Designing a minibinder against a PTS dihydroxyacetone transporter

Our target is a PTS dihydroxyacetone transporter from Bacillota, or possibly one domain of it: MENNELSAFEIISNVGAAKSQYMEIINKCENKDFDLLEEMFEEADNYLVQGHKKHMELVQMEASGDPLNISLLLIHAEDQLMNAELVKILAQKFMHLYKEAL

We start from this minibinder of 88 residues: NDNDPGSPGGRRRQIRALLKTMRSLLKIAKSNSKNAIKTIEILEARAEAGGSADDELRLAFFRAEKSQEKAILAKIQSLLAFVEAQLA

Predicted starting complex, target first:
Amino acid sequence: MENNELSAFEIISNVGAAKSQYMEIINKCENKDFDLLEEMFEEADNYLVQGHKKHMELVQMEASGDPLNISLLLIHAEDQLMNAELVKILAQKFMHLYKEAL
Amino acid sequence: NDNDPGSPGGRRRQIRALLKTMRSLLKIAKSNSKNAIKTIEILEARAEAGGSADDELRLAFFRAEKSQEKAILAKIQSLLAFVEAQLA
């Protein structure tokens, strides 16, 4: 498997973990279970940080003159990284909404 | 003042923005699910024809993505009715 394909799957894996955790935060809010939300956000945010780090490694490789083979799989991985940021915003908005609705 | 977050107008603007975000995420989850299903079908056909260990790893990743996107889709659909009710 090529290194850019492995890099794409690493980004996708971190995105999936982050999105899963943000959705679980929403589940906790629905159940009025606010006890661990800060820790859950930190864990999810760390997955996003790892995805962004892999993205920046690829940017730095290209800037240093190393050839980077761009594939649709890698483009999909980058799209999903931004999608996870939107899911983060959704979880934050739901937490705010449920805390005020109480 | 509609820009005051604590006012009824400010809350209604926040709810409309949330609905827009949810509808965008819904479209993305539907597209991701559909594309993952098609990619899995291609890889399964290759496996039947004598695929490689790399195809097995690719299958594992796309199956995980399909499962995750279907779960997101279902959750957003269940939340939409609640959020729409906030636009009284």

The structures and outcomes here are all computed, so take them as plausible estimates that no experiment has checked.

The site is mostly helical. The binder's first helix lies along a hydrophobic strip formed by the target's L86, V87, L90 and F94. Its second helix crosses more varied ground, from the target's M1, E5 and F9, past H76 and K19, to M23, N27 and E30. Each candidate is made from the best design so far, which we call the parent, and is judged against it. Changed positions always belong to the binder.

1. It is through E to D at position 65 and Q to K at position 68 that the binder is modified, and its predicted affinity falls sharply. In the parent, these second-helix residues hydrogen-bond to the target's H76 and rest against its G16, respectively. The candidate cannot be placed reliably on the target, so we cannot apportion the blame.

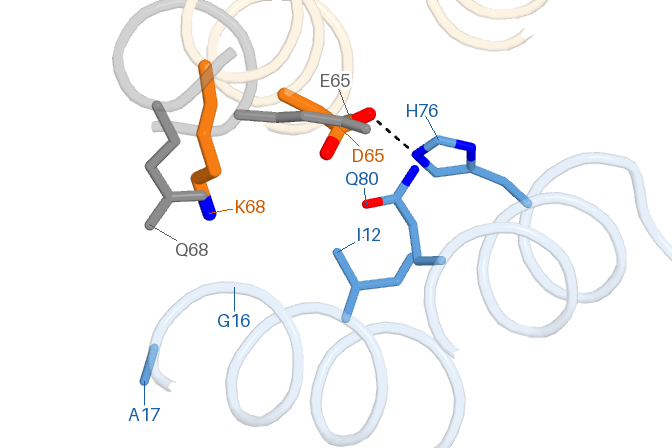
E to D at position 65 and Q to K at position 68 near target G16, H76 and Q80, with old side chains gray, new ones orange and target residues blue. Here and below, any dashes link polar atoms that lie close in one sampled model; a bond that most other predictions lack is treated as absent in the text.

2. Where D to V at position 54 is made, the computed affinity slips. The aspartate, early in the second helix, touches the target's M1 and hydrogen-bonds to its backbone. Valine's side chain cannot form that bond and finds no lasting contact, which probably explains the loss.

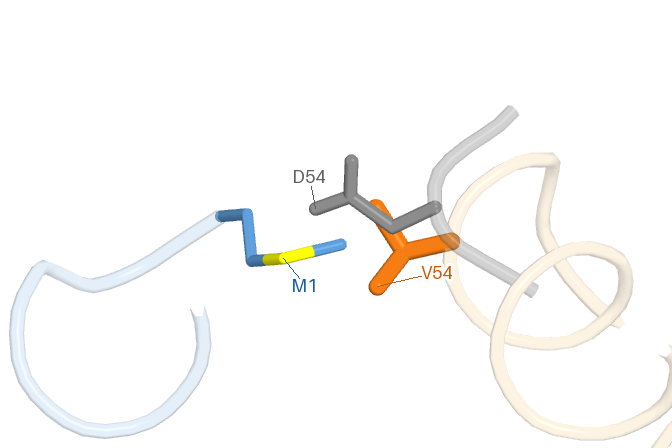
D to V at position 54, with target M1.

3. After L to Q at position 25 and E to D at position 69, the binder is predicted to bind more loosely. On the first helix, leucine covers the target's L86, V87 and L90, while polar glutamine keeps only L86. On the second, the shorter acid merely grazes the target's K19, giving up a salt bridge. Either loss could matter.

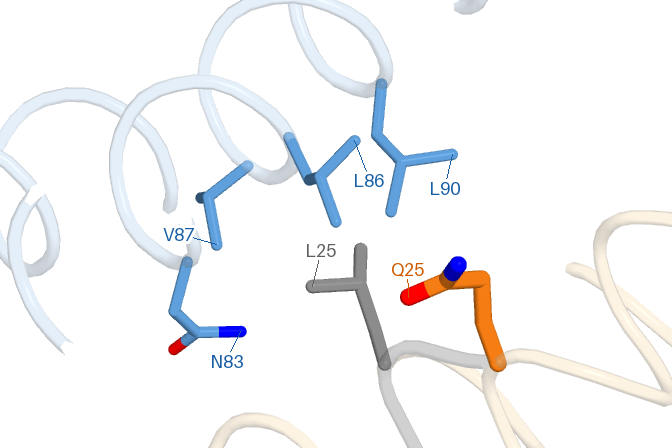
L to Q at position 25, with target L86, V87 and L90.

4. The modelled interaction of the candidate with E to D at position 65 and E to K at position 84 loses strength against the parent. Position 84 stays off the interface, and D65 keeps the bond to the target's H76. However, the first helix sheds contacts with the target's N83, L86 and V87.

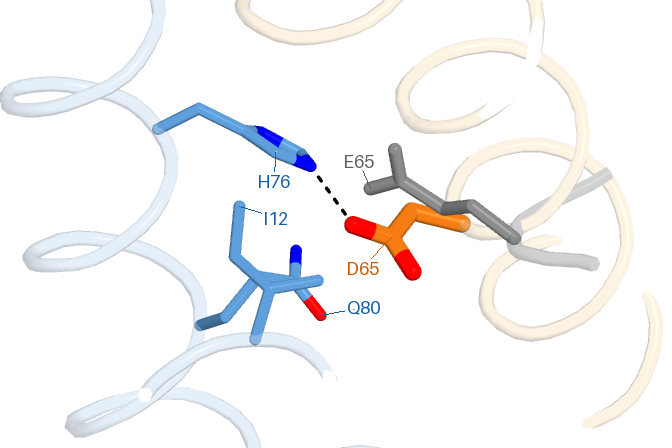
E to D at position 65, with target I12, H76 and Q80.

5. The binder is modified through T to V at position 21 and A to G at position 53, and its predicted affinity holds steady. Valine, similar in shape to threonine, leans on the target's L86 as before, and position 53 has no stable partner either way. We keep the starting design.

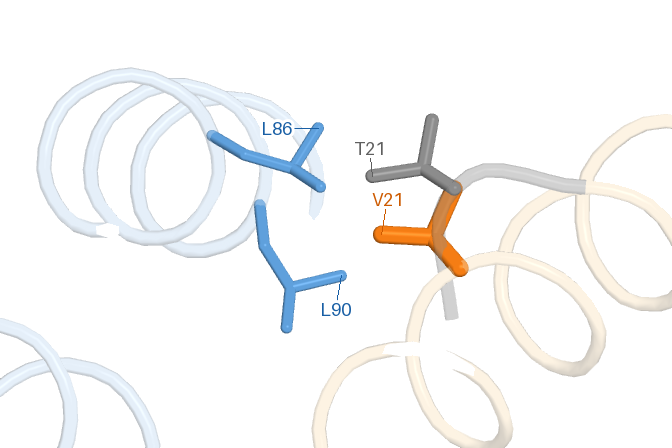
T to V at position 21, with target L86 and L90.

6. Where E to Y at position 65 is made, the expected affinity drops steeply. Tyrosine still hydrogen-bonds to the target's H76 and adds packing against it and I12. But the binder's F62 leaves target F9, and its I72 leaves target M23, suggesting that the bulky ring disturbs the seating of the second helix.

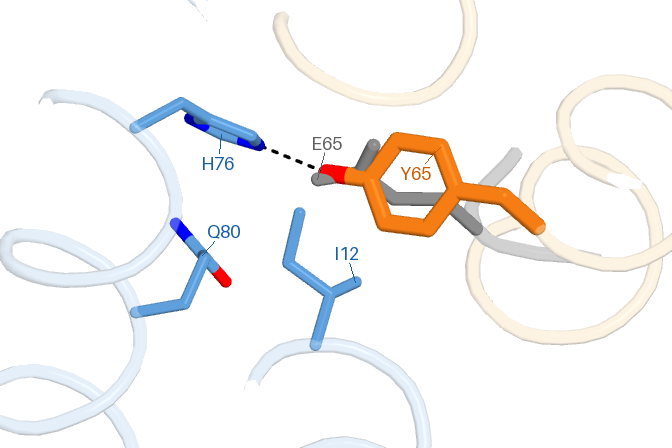
E to Y at position 65, with target I12, H76 and Q80.

7. After N to S at position 1 and L to I at position 57, the binder is expected to bind tighter. Position 1, in a loop, makes no lasting contact, and isoleucine on the second helix meets the target's M1 just as leucine does. The contacts do not explain the gain, and neither change is tested alone. Both pass into the new parent.

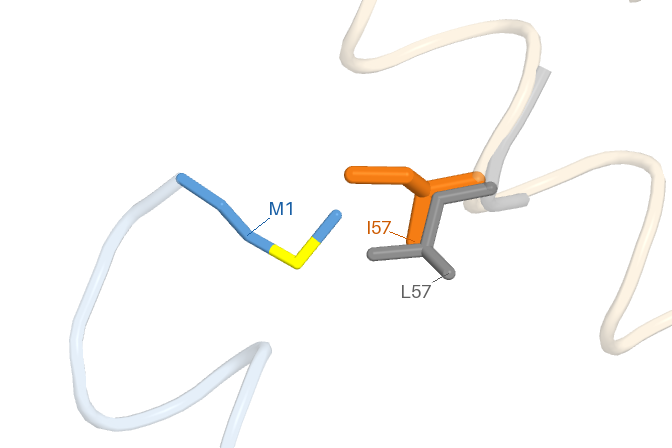
L to I at position 57, with target M1.

8. With E to D at position 65 alone, the predicted interaction loses a great deal of strength. Aspartate keeps its hold on the target's H76, while the target's Q80 trades a hydrogen bond with binder N32 for one with binder E69. Since the charge is unchanged, length seems to matter: a shorter acid may reach H76 only if its surroundings adjust.

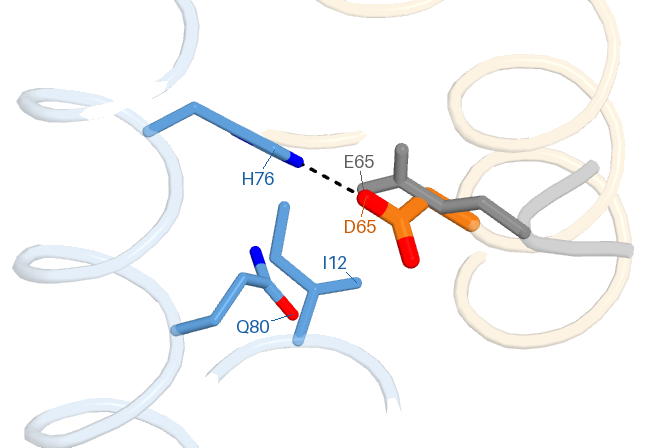
E to D at position 65, with target I12, H76 and Q80.

9. It is through Q to E at position 68 that the binder is modified, and its computed affinity holds steady. Glutamate is about the size of glutamine and lies against the same target residue, G16. Negative charge alone appears to do little here, and the parent stays.

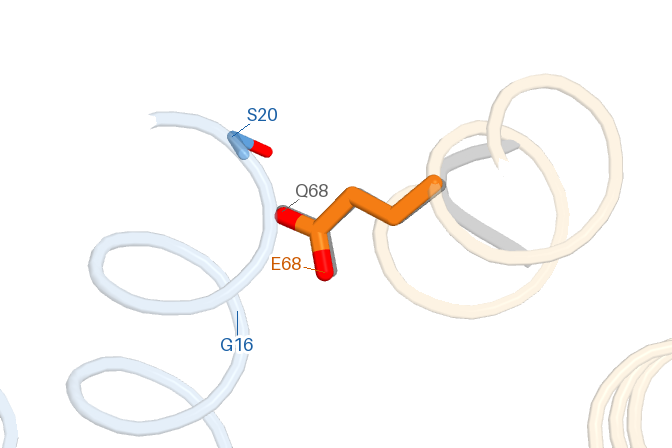
Q to E at position 68, with target G16 and S20.

10. Where F to L at position 61 and K to H at position 75 are made, the predicted affinity falls a long way. Lysine forms a salt bridge with the target's E30 and a hydrogen bond with its N27. Histidine, shorter and mostly neutral, hydrogen-bonds to E30 and only touches N27. Leucine retains the target's F9 and adds I12, but the binder's R58 and F62 lose F9. Either end of the second helix could be responsible.

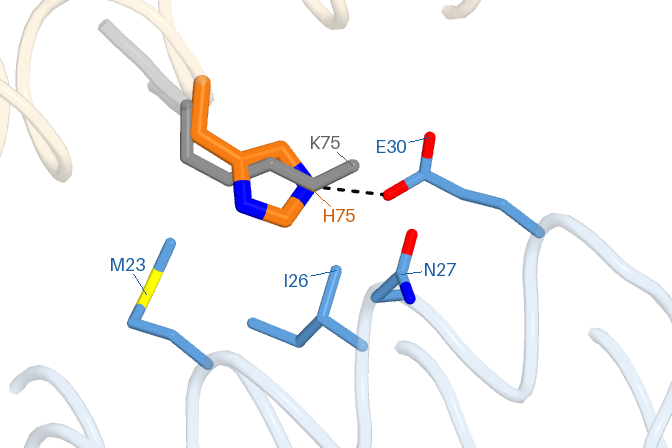
K to H at position 75, with target M23, N27 and E30.

11. After L to I at position 79, the binder is expected to bind more loosely. Late in the second helix, leucine spans the target's I26, E30 and F94, whereas isoleucine misses F94. The pose shifts, and binder L25 loses target L86 and L90. Branching nearer the backbone seems to fit less well here.

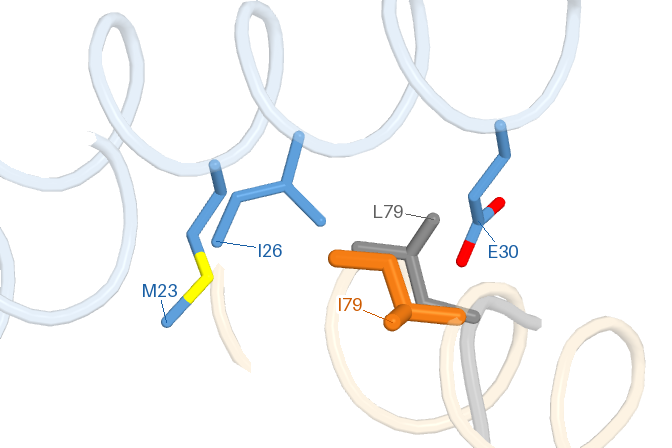
L to I at position 79, with target M23, I26 and E30 and the old binder overlaid on the new pose.

12. The modelled interaction of the candidate with L to V at position 79 loses strength against the parent. Valine touches the target's M23, I26 and E30 but also misses F94, and binder K75 loses its polar links to target N27 and E30. Both replacements point to the value of leucine's shape and reach.

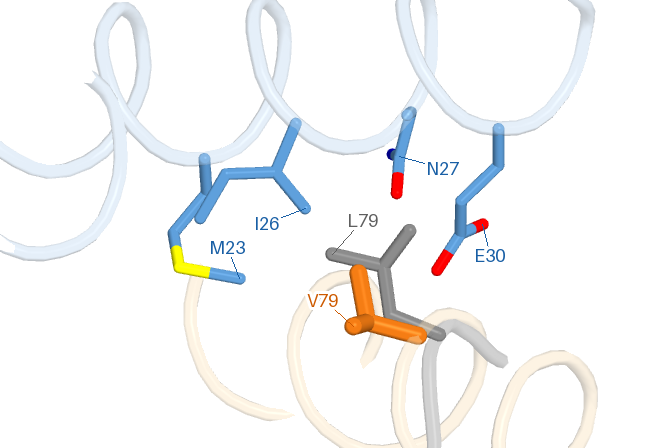
L to V at position 79, with target M23, I26, N27 and E30 and the old binder overlaid on the new pose.

13. The binder is modified through I to L at position 15 and E to D at position 65, and its expected affinity falls. Leucine gives the first helix a new contact with the target's L97. Aspartate keeps target H76, but binder N32 again loses its bond to target Q80. The drop is milder than with aspartate alone on this parent, so leucine may offset part of the cost.

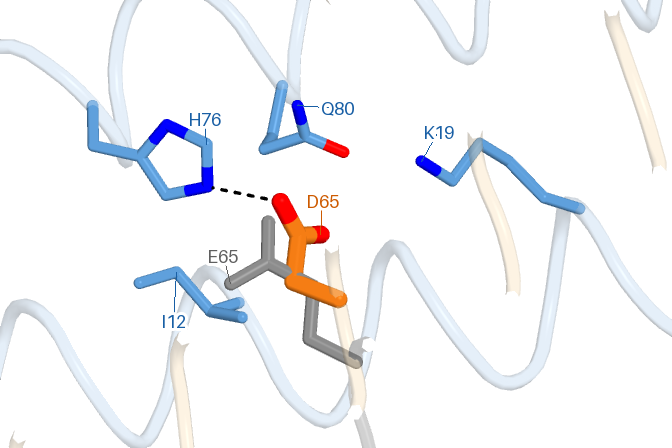
E to D at position 65, with target I12, K19, H76 and Q80.

14. Where I to Q at position 28 is made, the predicted affinity climbs. Isoleucine on the first helix only brushes the target's N83, whereas glutamine hydrogen-bonds to it. Pairing an amide with an amide plausibly suits this polar edge of the hydrophobic strip. This candidate becomes the parent.

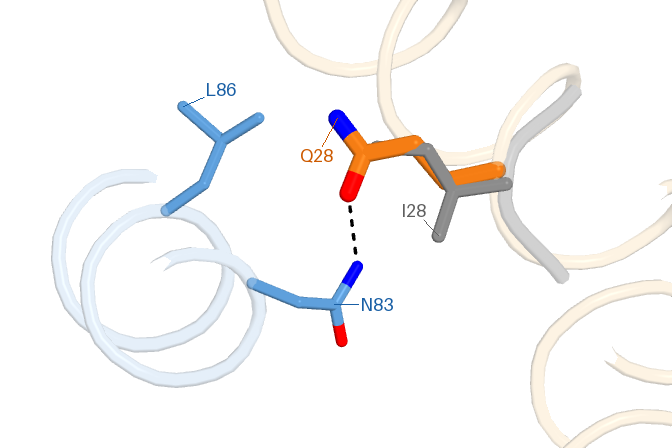
I to Q at position 28, with target N83 and L86.

15. After E to D at position 65 and E to K at position 84, now on the new parent, the binder is predicted to bind much more loosely. Position 84 still has no partner, and aspartate still bonds to the target's H76. Some contacts appear elsewhere, but they apparently cannot make up for losses that include binder T21 with target L86 and binder N32 with target Q80.

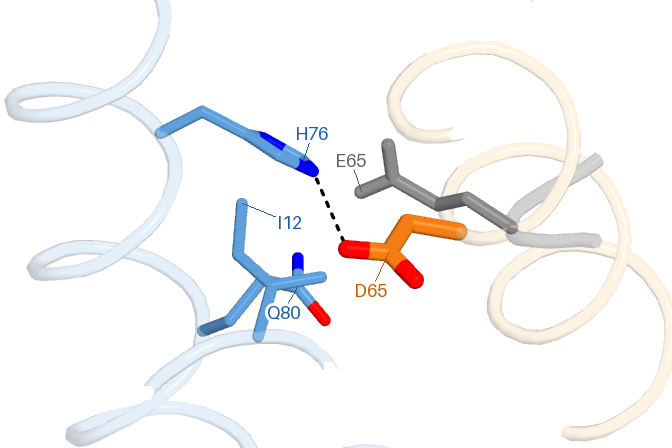
E to D at position 65, with target I12, H76 and Q80.

16. With E to S at position 65 and Q to W at position 68, the computed interaction is far weaker than the parent's. The original residues hydrogen-bond to the target's H76 and the backbone of its G16. No trustworthy arrangement emerges for the candidate, so we can only guess that serine is too short, tryptophan too large, or both.

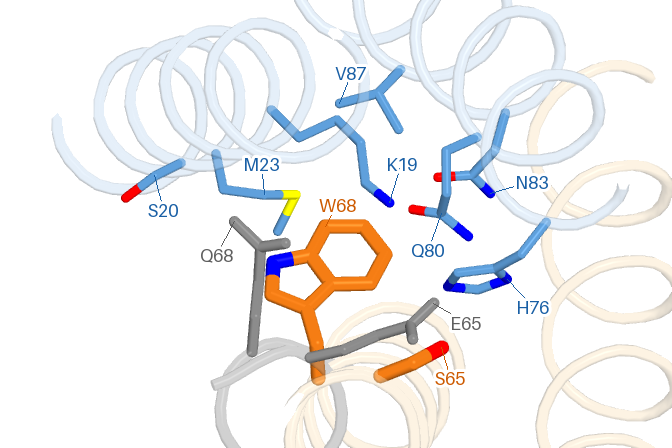
E to S at position 65 and Q to W at position 68, with target K19, S20, M23, H76 and Q80.

17. It is through Q to D at position 68 that the binder is modified, and its predicted affinity rises greatly. Glutamine touches the target's G16 and bonds to its backbone, yet aspartate has no lasting contact at all. The binder settles into a different pose: its I15 reaches target A101, its L18 moves from target F94 to H96 and L97, and its T21 leaves target L86 and L90. Because glutamate made little difference on an earlier parent, the shorter side chain may be what permits this move. We carry the change forward.

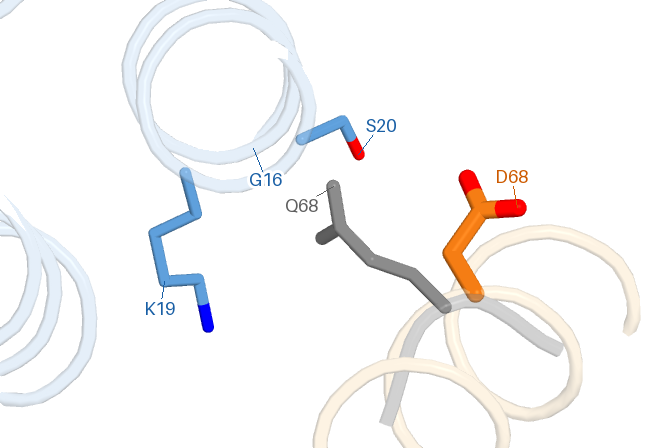
Q to D at position 68, with target G16, K19 and S20.

18. Where L to H at position 43 and F to Y at position 62 are made, the modelled affinity is preserved. Leucine, late in the first helix, touches the target's L72, L73 and H76, and histidine keeps only L73. Tyrosine retains phenylalanine's contacts with target F9 and L73. A new bond from binder R11 to the backbone of target E100 may compensate for the lost packing. The parent stays.

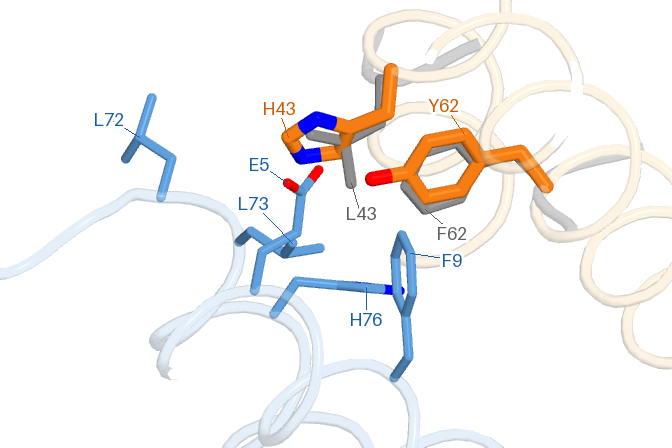
L to H at position 43 and F to Y at position 62, with target F9, L72, L73 and H76.

19. After L to H at position 18 and E to A at position 56, the binder is predicted to bind about as before. Histidine occupies leucine's place against the target's K93, H96 and L97 and adds a hydrogen bond to the K93 backbone, perhaps just repaying the cost of burying a polar ring. Position 56 stays off the interface. Neither change is kept.

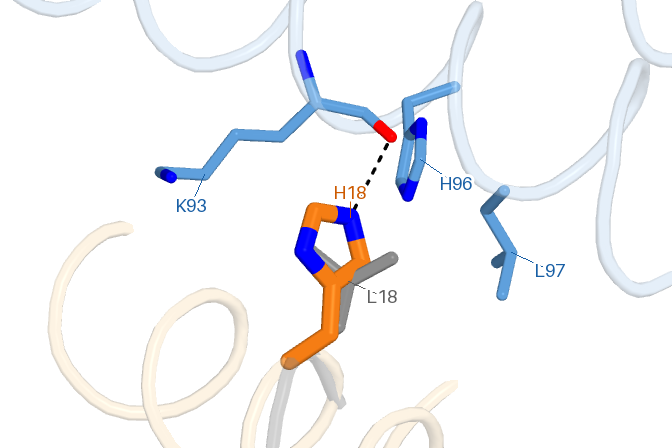
L to H at position 18, with target K93, H96 and L97.

The best design overall is candidate 17, predicted to bind far better than the start, with a confidently modelled interface. It carries N to S at position 1, L to I at position 57, I to Q at position 28 and Q to D at position 68.

Here is its sequence: SDNDPGSPGGRRRQIRALLKTMRSLLKQAKSNSKNAIKTIEILEARAEAGGSADDEIRLAFFRAEKSDEKAILAKIQSLLAFVEAQLA

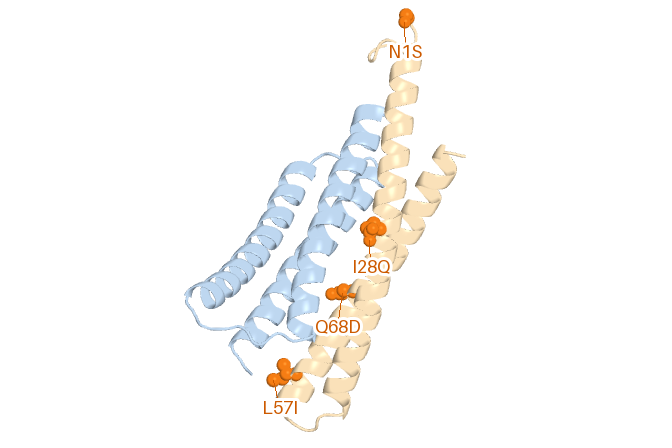
The whole final complex, with the target pale blue, the binder pale orange and side chains that differ from the start as orange spheres.

So what does this target want? Along the binder's first helix, the predictions favor a largely hydrophobic face, with L18, M22, L25 and L26 covering the target's strip from L86 to L97, although histidine is tolerated at 18. At the polar edge they favor amides. Binder Q28 bonds to target N83 when introduced; in the final pose, binder N32 takes that role and Q28 rests on target L86.

On the second helix, they favor aspartate at 54 for the backbone of target M1, full-length glutamate at 65 for target H76 and Q80, and leucine at 79 for target I26 and F94. At 68 they prefer a short aspartate, even without a direct partner. They also support keeping an aromatic ring at 61 against target F9, and the salt bridges from binder E69 and K75 to target K19 and E30, though these positions, like 25, are changed only in pairs.

The changes to avoid, by these predictions, are a shorter or bulkier residue at 65, isoleucine or valine at 79, and valine at 54. Keeping a hydrogen bond does not ensure that a change is harmless, so always look at how both helices sit afterward.